# Side-chain replacements in a nanobody against a TonB C-terminal domain-containing protein

The starting design is a 118-residue nanobody modelled against a TonB C-terminal domain-containing protein from Burkholderiaceae. Its CDR3 pairs backbone to backbone with a target strand, while CDR1, CDR2 and framework side chains lean on a neighbouring helix.

Target: MRFYASTEVDRQALPASTLELLDVMALVTNSSPITLRVYISVDGTVVHAEIVHASEENRAAAARLALILLETRFVPAKRLGVDVAAVRELEFQIEPSSESNRPASS

Starting design: EVQLVESGGGLVQPGRSLTLSCAASGFAVSTYIMGWYRQAPGKQRELVAAIDGDKTLYADSVKGRFTISRDNAKNSIYLQMNSLRPEDTALYYCAALRWTSDTITLYWGQGTQVTVSS

Computed backbone of the complex, before any changes:
């Protein structure tokens, strides 16, 4: 099965169900970003999710987010009018609200 | 632009109650996952309570004592803290979680200090 990158599709795969992110919020301990790569089949099922980057402190949050994504249904990506399998990178990041005096974290 | 403004912190005696408020702007609180984190000196920030639609989550250490609530008309969330203990002393942060396209962002405010001591 070929997985098309976001730059190779006319419409990205989009989440079609609610993500249960409360458990991820419970595991986040710092501002370090988390990056995952998600492989979505033509039927909108996530067949693989891998952690591209996470700090030691956020490893549990990243693992939970990967498990949640494996249970998430997507509207499949489209290329030339046809549903295709796709790979997406997703970033979880933490930012101060606009009234914060702290600098943004990366 | 996401703004979160906490208020209602203070010094209280053990066993007393306090209500924290968080006024949000730049988004509707009904459309985000909202929550409260706290951080005591020398400790990691921890989630205290969160609300997503009808679902709520509480840390075990506060369950039965703290209640998160949402007022959509005032675009605000609240944390009712009952039976306060010295170990509840911390800086309390309002938080909002947003998913856009390929980014999931957790925002948090500046915090409001709660001190529980005799």
């Amino acid at each position: 099965m070929r997985f098309y990158a976001s730059t190779e599709v006319d419409r990205q795969a989009l989440p079609a169900s609610t993500l249960e992110l409360l458990d991820v919020m419970a595991l986040v301990t710092n501002s370090s970003p988390i990056t995952l790569r998600v492989y979505i089949s033509v039927d909108g099922t996530v067949v693989h999710a891998e952690i591209v980057h996470a700090s030691e402190e956020n490893r549990a949050a990243a693992a939970r987010l990967a498990l949640i994504l494996l249970e998430t249904r997507f509207v499949p990506a489209k290329r030339l009018g046809v549903d295709v399998a796709a790979v997406r990178e997703l970033e979880f990041q933490i930012e101060p609200s606009s009234e914060s005096n702290r600098p943004a974290s990366s | 632009e996401v703004q979160l403004v906490e208020s209602g912190g203070g010094l209280v005696q053990p066993g007393r109650s306090l209500t924290l408020s968080c006024a949000a702007s730049g988004f509707a609180v009904s459309t985000y996952i909202m929550g409260w984190y706290r951080q005591a000196p020398g400790k990691q920030r921890e989630l205290v309570a969160a609300i997503d639609g009808d679902k709520t989550l509480y840390a075990d250490s506060v369950k039965g004592r703290f209640t998160i609530s949402r007022d959509n008309a005032k675009n605000s969330i609240y944390l009712q803290m009952n039976s306060l203990r010295p170990e509840d002393t911390a800086l309390y942060y309002c938080a909002a979680l947003r998913w856009t396209s390929d980014t999931i962002t957790l925002y948090w405010g500046q915090g409001t200090q709660v001190t529980v001591s005799s």

Numbering is sequential along each chain, not by an antibody scheme. Binder D102, I104, L106 and W108 hydrogen-bond to the target backbone from E91 to S97. Binder I33, Y37, L47, L57 and L97 cover the helix around target L21, L22 and M25.

All structures and binding effects here are computed predictions, not measurements. Each variant is built on the best design so far, called the parent.

1. Binder I104 rests against target L65 and F92. If the parent acquires I104R, which way would binding move? Sharply downward, the prediction says. No reliable pose emerges, probably because a long, charged side chain suits this nonpolar site poorly.

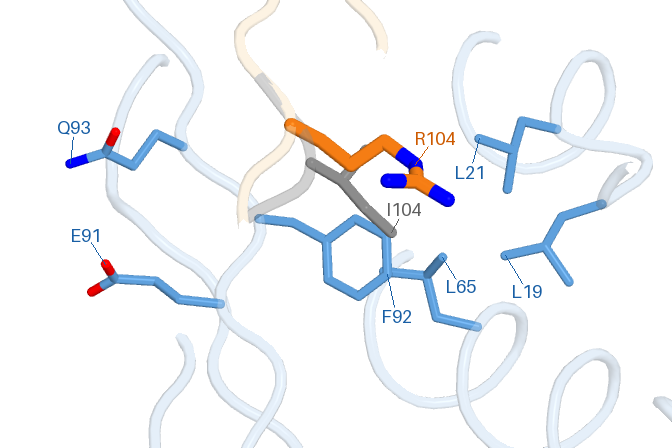
I104R, with the old side chain gray, the new one orange, and target residues including L21, L65 and F92 blue. Here and below, any dashes link polar atoms that lie close in one sampled model; only those that persist from model to model count as bonds in the text.

2. Binder A95 only grazes target M25. Does A95W hurt or help binding? It is predicted to hurt. The binder's placement becomes uncertain, suggesting too little room for tryptophan.

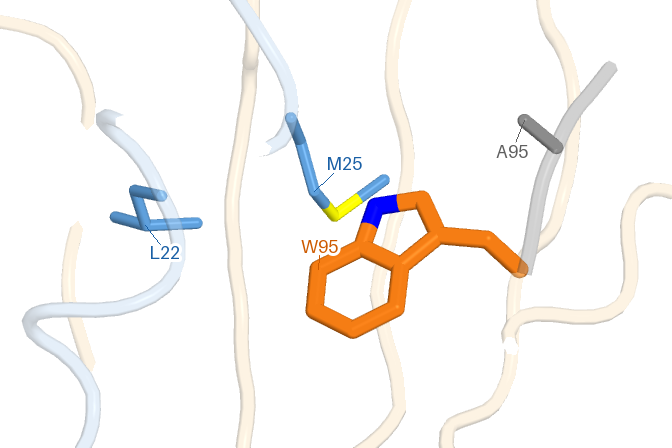
A95W beside target L22 and M25.

3. Binder D54, in CDR2, has no consistent target contact. How does D54S alter the interaction? The modelled interaction is enhanced, and this variant becomes the parent. Serine has no regular partner either, so contacts do not explain the gain.

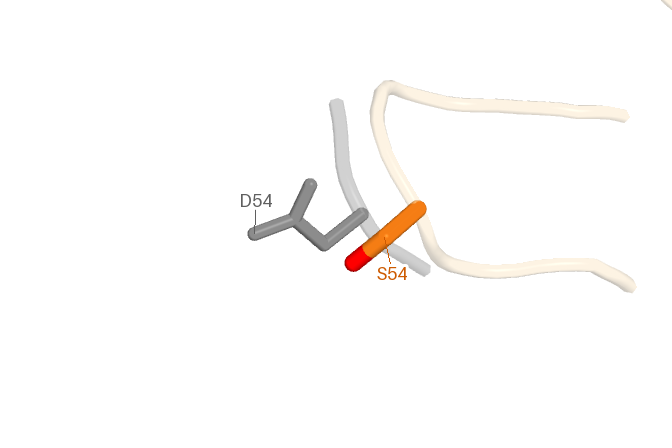
D54S, with no target residue near enough to draw.

4. Binder A50 brushes target L22, while binder W99 lies against target P15, L19, L69 and L90. Does A50Y/W99M compromise binding? Yes, severely, by prediction. The complex has no dependable arrangement. Crowding at position 50 or loss of the broad tryptophan ring could be responsible.

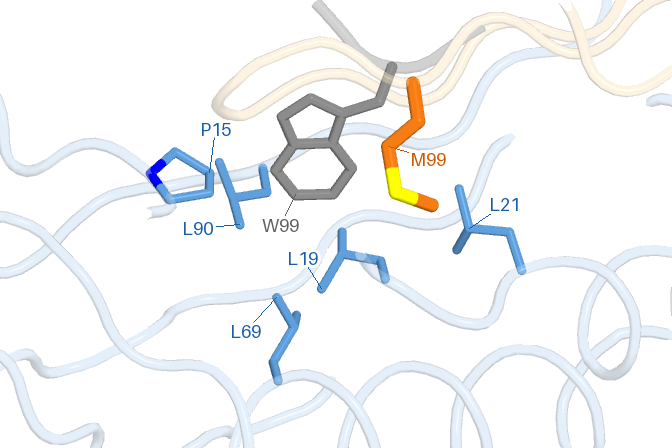
W99M overlaid on the parent's pose, with target P15, L19, L69 and L90.

5. Binder W99 covers that same nonpolar patch. Does W99Y raise binding? It is predicted to, and the replacement is kept. Tyrosine meets target T18 and L21 instead, while binder T105 loses a hydrogen bond to target Q93. A smaller, more polar ring may settle more easily here.

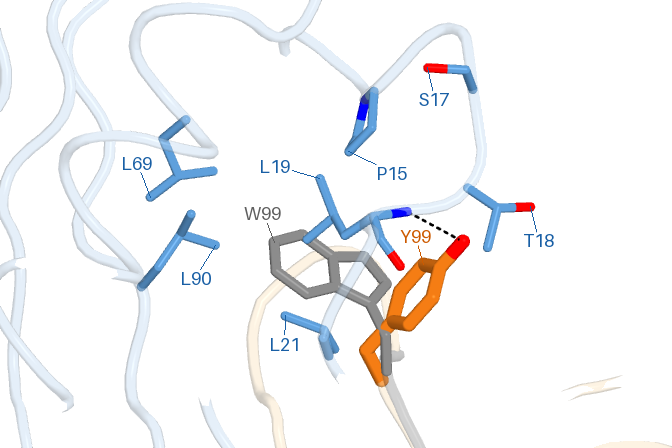
W99Y among target P15, T18, L19 and L21.

6. Binder L97, in CDR3, contacts target L21, M25 and F92. How does L97Q stack up against the parent? Far behind in computed binding. No convincing pose is found, plausibly because glutamine puts an unsatisfied amide into the hydrophobic cluster between helix and strand.

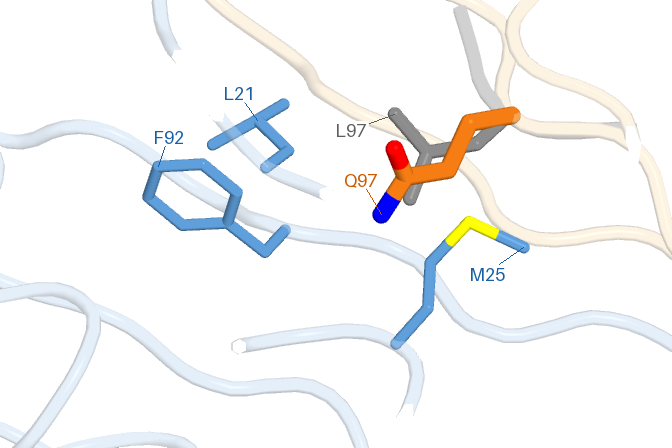
L97Q with target L21, M25 and F92.

7. Binder A50 just reaches target L22, and binder T105 leans on target E95. Where would binding move with A50W/T105Y? Steeply downward, in the prediction. The binding geometry is unresolved. Both variants with a large ring at position 50 fare badly, which suggests crowding, but neither isolates that replacement.

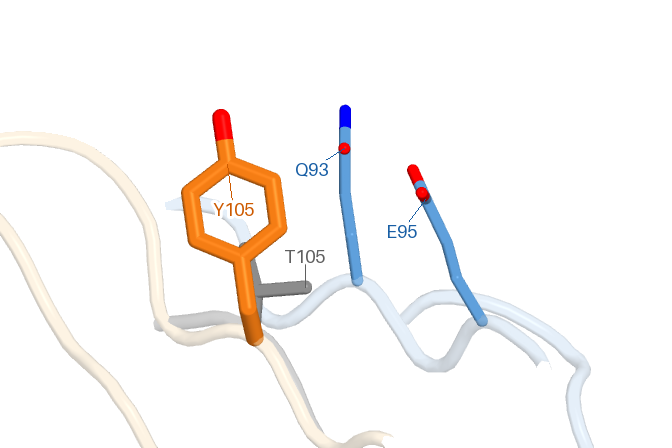
T105Y near target Q93 and E95.

8. Binder S101 makes a backbone hydrogen bond with target R88, and binder I104 touches target L21, L65 and F92. Does S101T/I104L help or hurt? It hurts predicted binding. Both new residues keep those contacts, and binder Y99 gains target P15, so the contacts leave the decline unexplained.

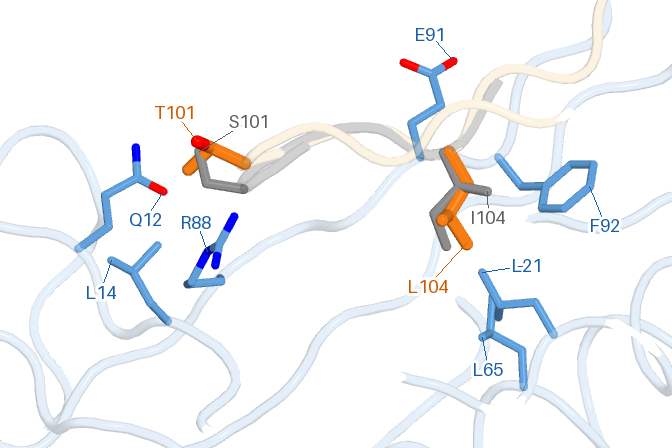
S101T/I104L with target L21, L65, R88 and F92.

9. Binder I51 skims target L22, and binder Y99 sits against target T18 and L21. What does I51H/Y99H do to the interaction? The computed interaction strengthens, and both replacements carry forward. H51 remains marginal, H99 meets target L19, and binder A50 now presses on target M25. The compact ring at 99 may allow closer seating, though neither replacement can be credited alone.

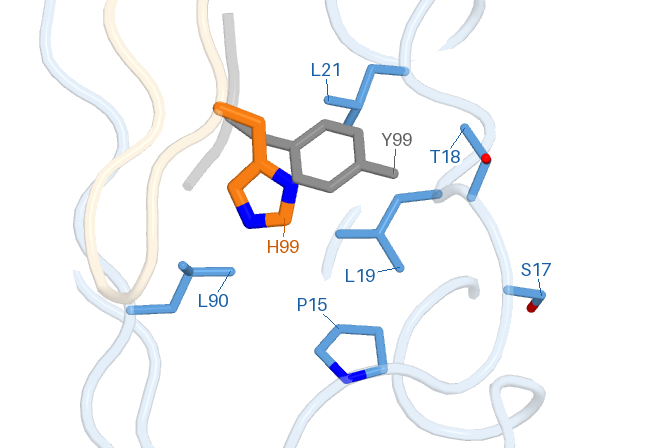
Y99H beside target T18, L19 and L21.

10. Binder H51 hardly reaches target L22, and binder S101 bonds to target R88. Does H51I/S101Y compromise binding? Yes, it is expected to. Y101 keeps the backbone bond and adds target L14, while I51 stays peripheral and binder A50 loses target M25. That contact arrived with H51, hinting that this residue helps position CDR2, but tyrosine could also cause the decline.

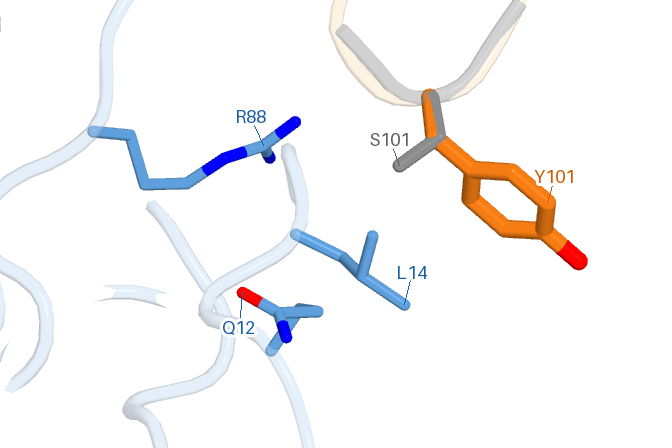
S101Y with target Q12, L14 and R88.

11. Binder L57 touches target L22, while binder I104 now nestles among target L21, L65, L90 and F92. Does L57M/I104V raise binding? No, predicted binding falls greatly. M57 adds target D23 and binder T105 adds target Q93, but V104 loses target L65 and L90. Valine may be too short for the pocket, although methionine's share is unknown.

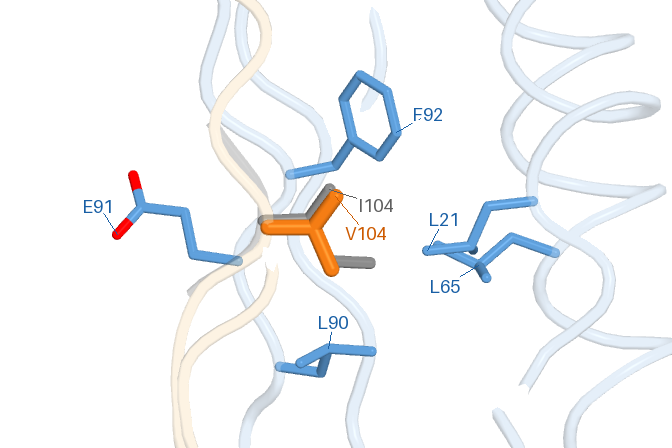
I104V among target L21, L65, L90 and F92.

12. Binder D52 rests on target L22, close to the like charge of target E20. How does D52G compare with the parent? Behind it in modelled binding. Glycine scarcely reaches that leucine, though binder I33 picks it up. Lost packing or a looser CDR2 may outweigh any relief from repulsion.

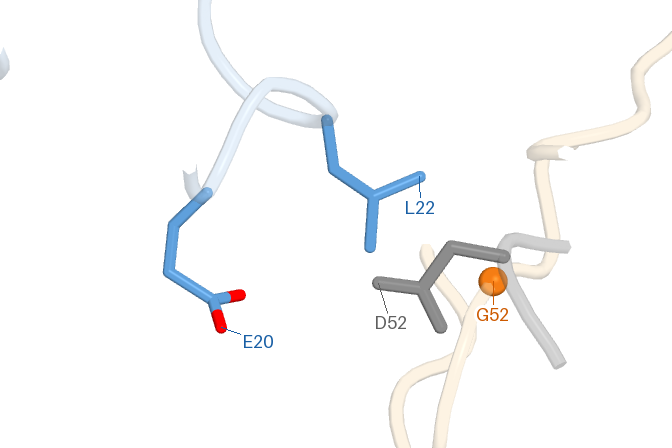
D52G near target E20 and L22.

13. Binder I104 occupies the pocket of target L21, L65, L90 and F92. Which way would I104Y move binding? Far downward, as computed. Tyrosine keeps the backbone bonds but trades target L65 and L90 for L19. Binder T105 and Y107 gain contacts, while A50, H99 and W108 lose some. The ring probably fits poorly and shifts the interface.

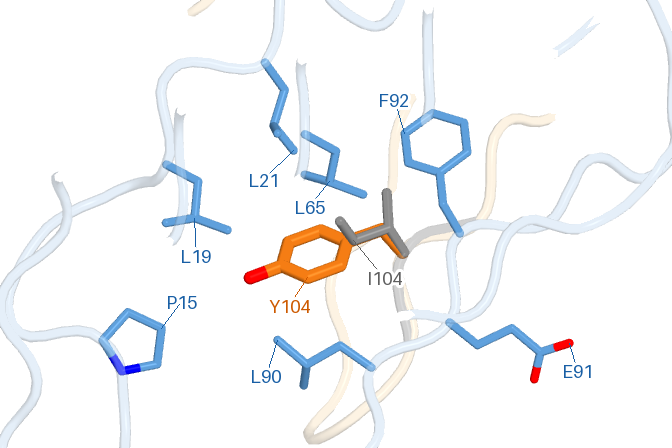
I104Y with target L19, L21, L65, L90 and F92.

14. Binder T105 and Y107 both lie against target E95. Does T105S/Y107H hurt or help? It is expected to hurt binding. S105 only brushes target Q93, and H107 barely reaches target E95. Binder W108 also loses its contact with target S31 and one hydrogen bond to target S97. Smaller side chains may support the paired strand less well.

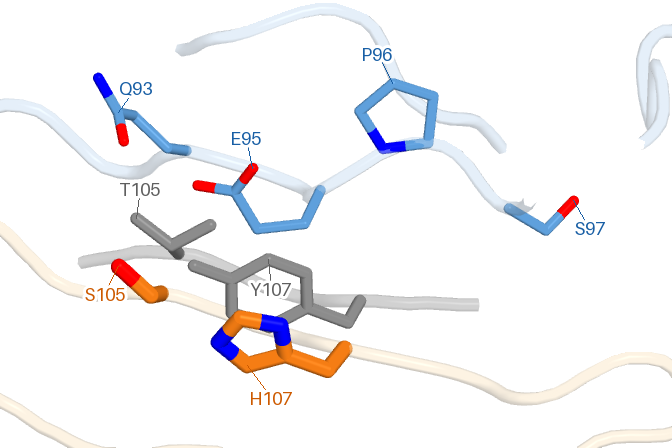
T105S/Y107H along target Q93, E95, P96 and S97.

15. Binder I104 combines pocket packing with backbone bonds to target E91 and Q93. How does I104N change the interaction? The predicted interaction is greatly diminished. Asparagine keeps those bonds and target F92 but loses target L21, L65 and L90. New contacts from binder H99 and T105 do not compensate. Strand pairing apparently cannot substitute for nonpolar filling.

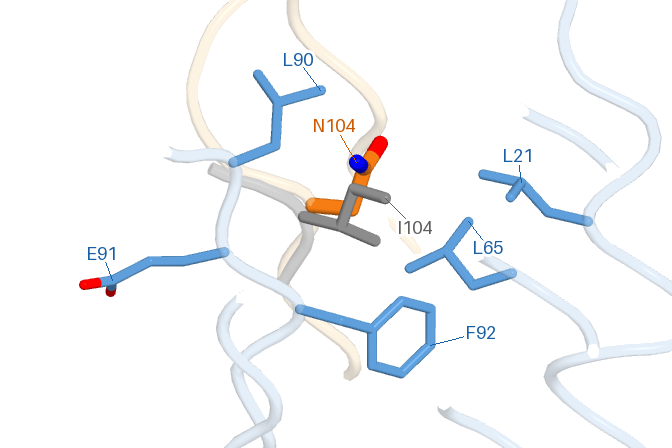
I104N among target L21, L65, L90 and F92.

16. Binder H99 touches target L19, and binder Y107 touches target E95. Does H99Y/Y107R compromise binding? Yes, modelled binding drops. Y99 reaches target P15, L19 and L90, and R107 forms a salt bridge with target E95. These added contacts do not account for the loss, and either replacement could be the cause.

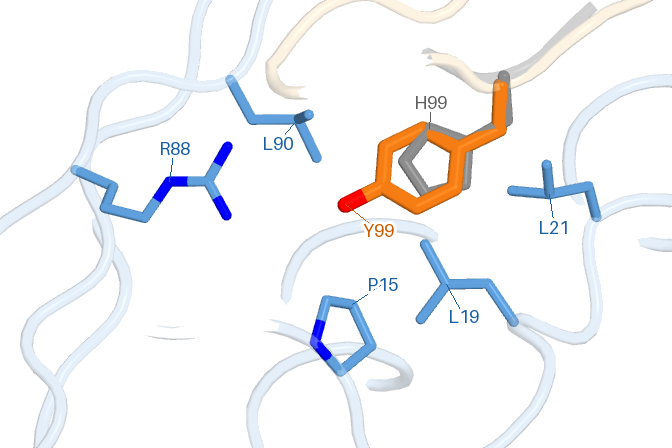
H99Y beside target P15, L19 and L90.

17. Binder Y107 lays its side chain against target E95. Does Y107F raise binding? No, predicted binding is about flat, and the parent stays. Phenylalanine keeps target E95 and adds S97, while binder A50 loses target M25. The tyrosine hydroxyl appears dispensable.

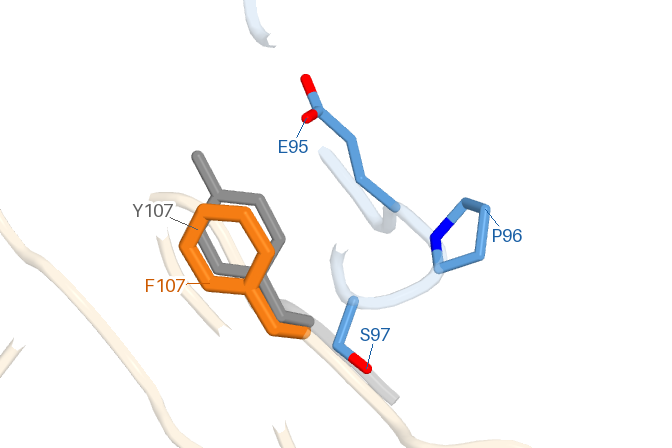
Y107F with target E95, P96 and S97.

The best design is variant 9, which carries I51H/D54S/W99H relative to the start. Its predicted binding is far better than the starting design's, and its modelled interface is moderately confident.

Final design: EVQLVESGGGLVQPGRSLTLSCAASGFAVSTYIMGWYRQAPGKQRELVAAHDGSKTLYADSVKGRFTISRDNAKNSIYLQMNSLRPEDTALYYCAALRHTSDTITLYWGQGTQVTVSS

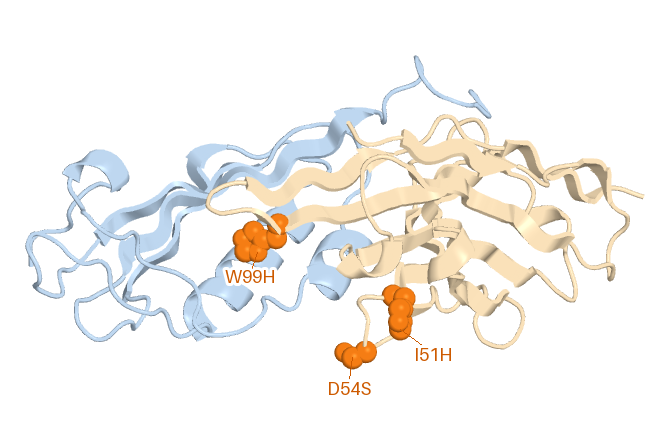
The final complex, with the target pale blue, the binder pale orange and side chains that differ from the start as orange spheres.

Against this target, the predictions favor a CDR3 that pairs with the target backbone from E91 to S97 and sets nonpolar side chains around target F92. Binder I104 fills its pocket better than the charged, polar or aromatic alternatives tried alone, and variants containing leucine or valine there also trail. Binder L97 suits the hydrophobic cluster with target L21, M25 and F92. At binder position 107, tyrosine and phenylalanine serve about equally against target E95.

Near target L19, the predictions favor a ring smaller than tryptophan at binder position 99, with histidine doing best in the company of H51. In CDR2 they favor S54 and keeping D52 against target L22. They disfavor tryptophan at binder position 95, polar side chains at 97 or 104 and, less certainly, large rings at 50 or shrinking 105 and 107 together. Extra contacts, even a salt bridge, do not by themselves signal better predicted binding.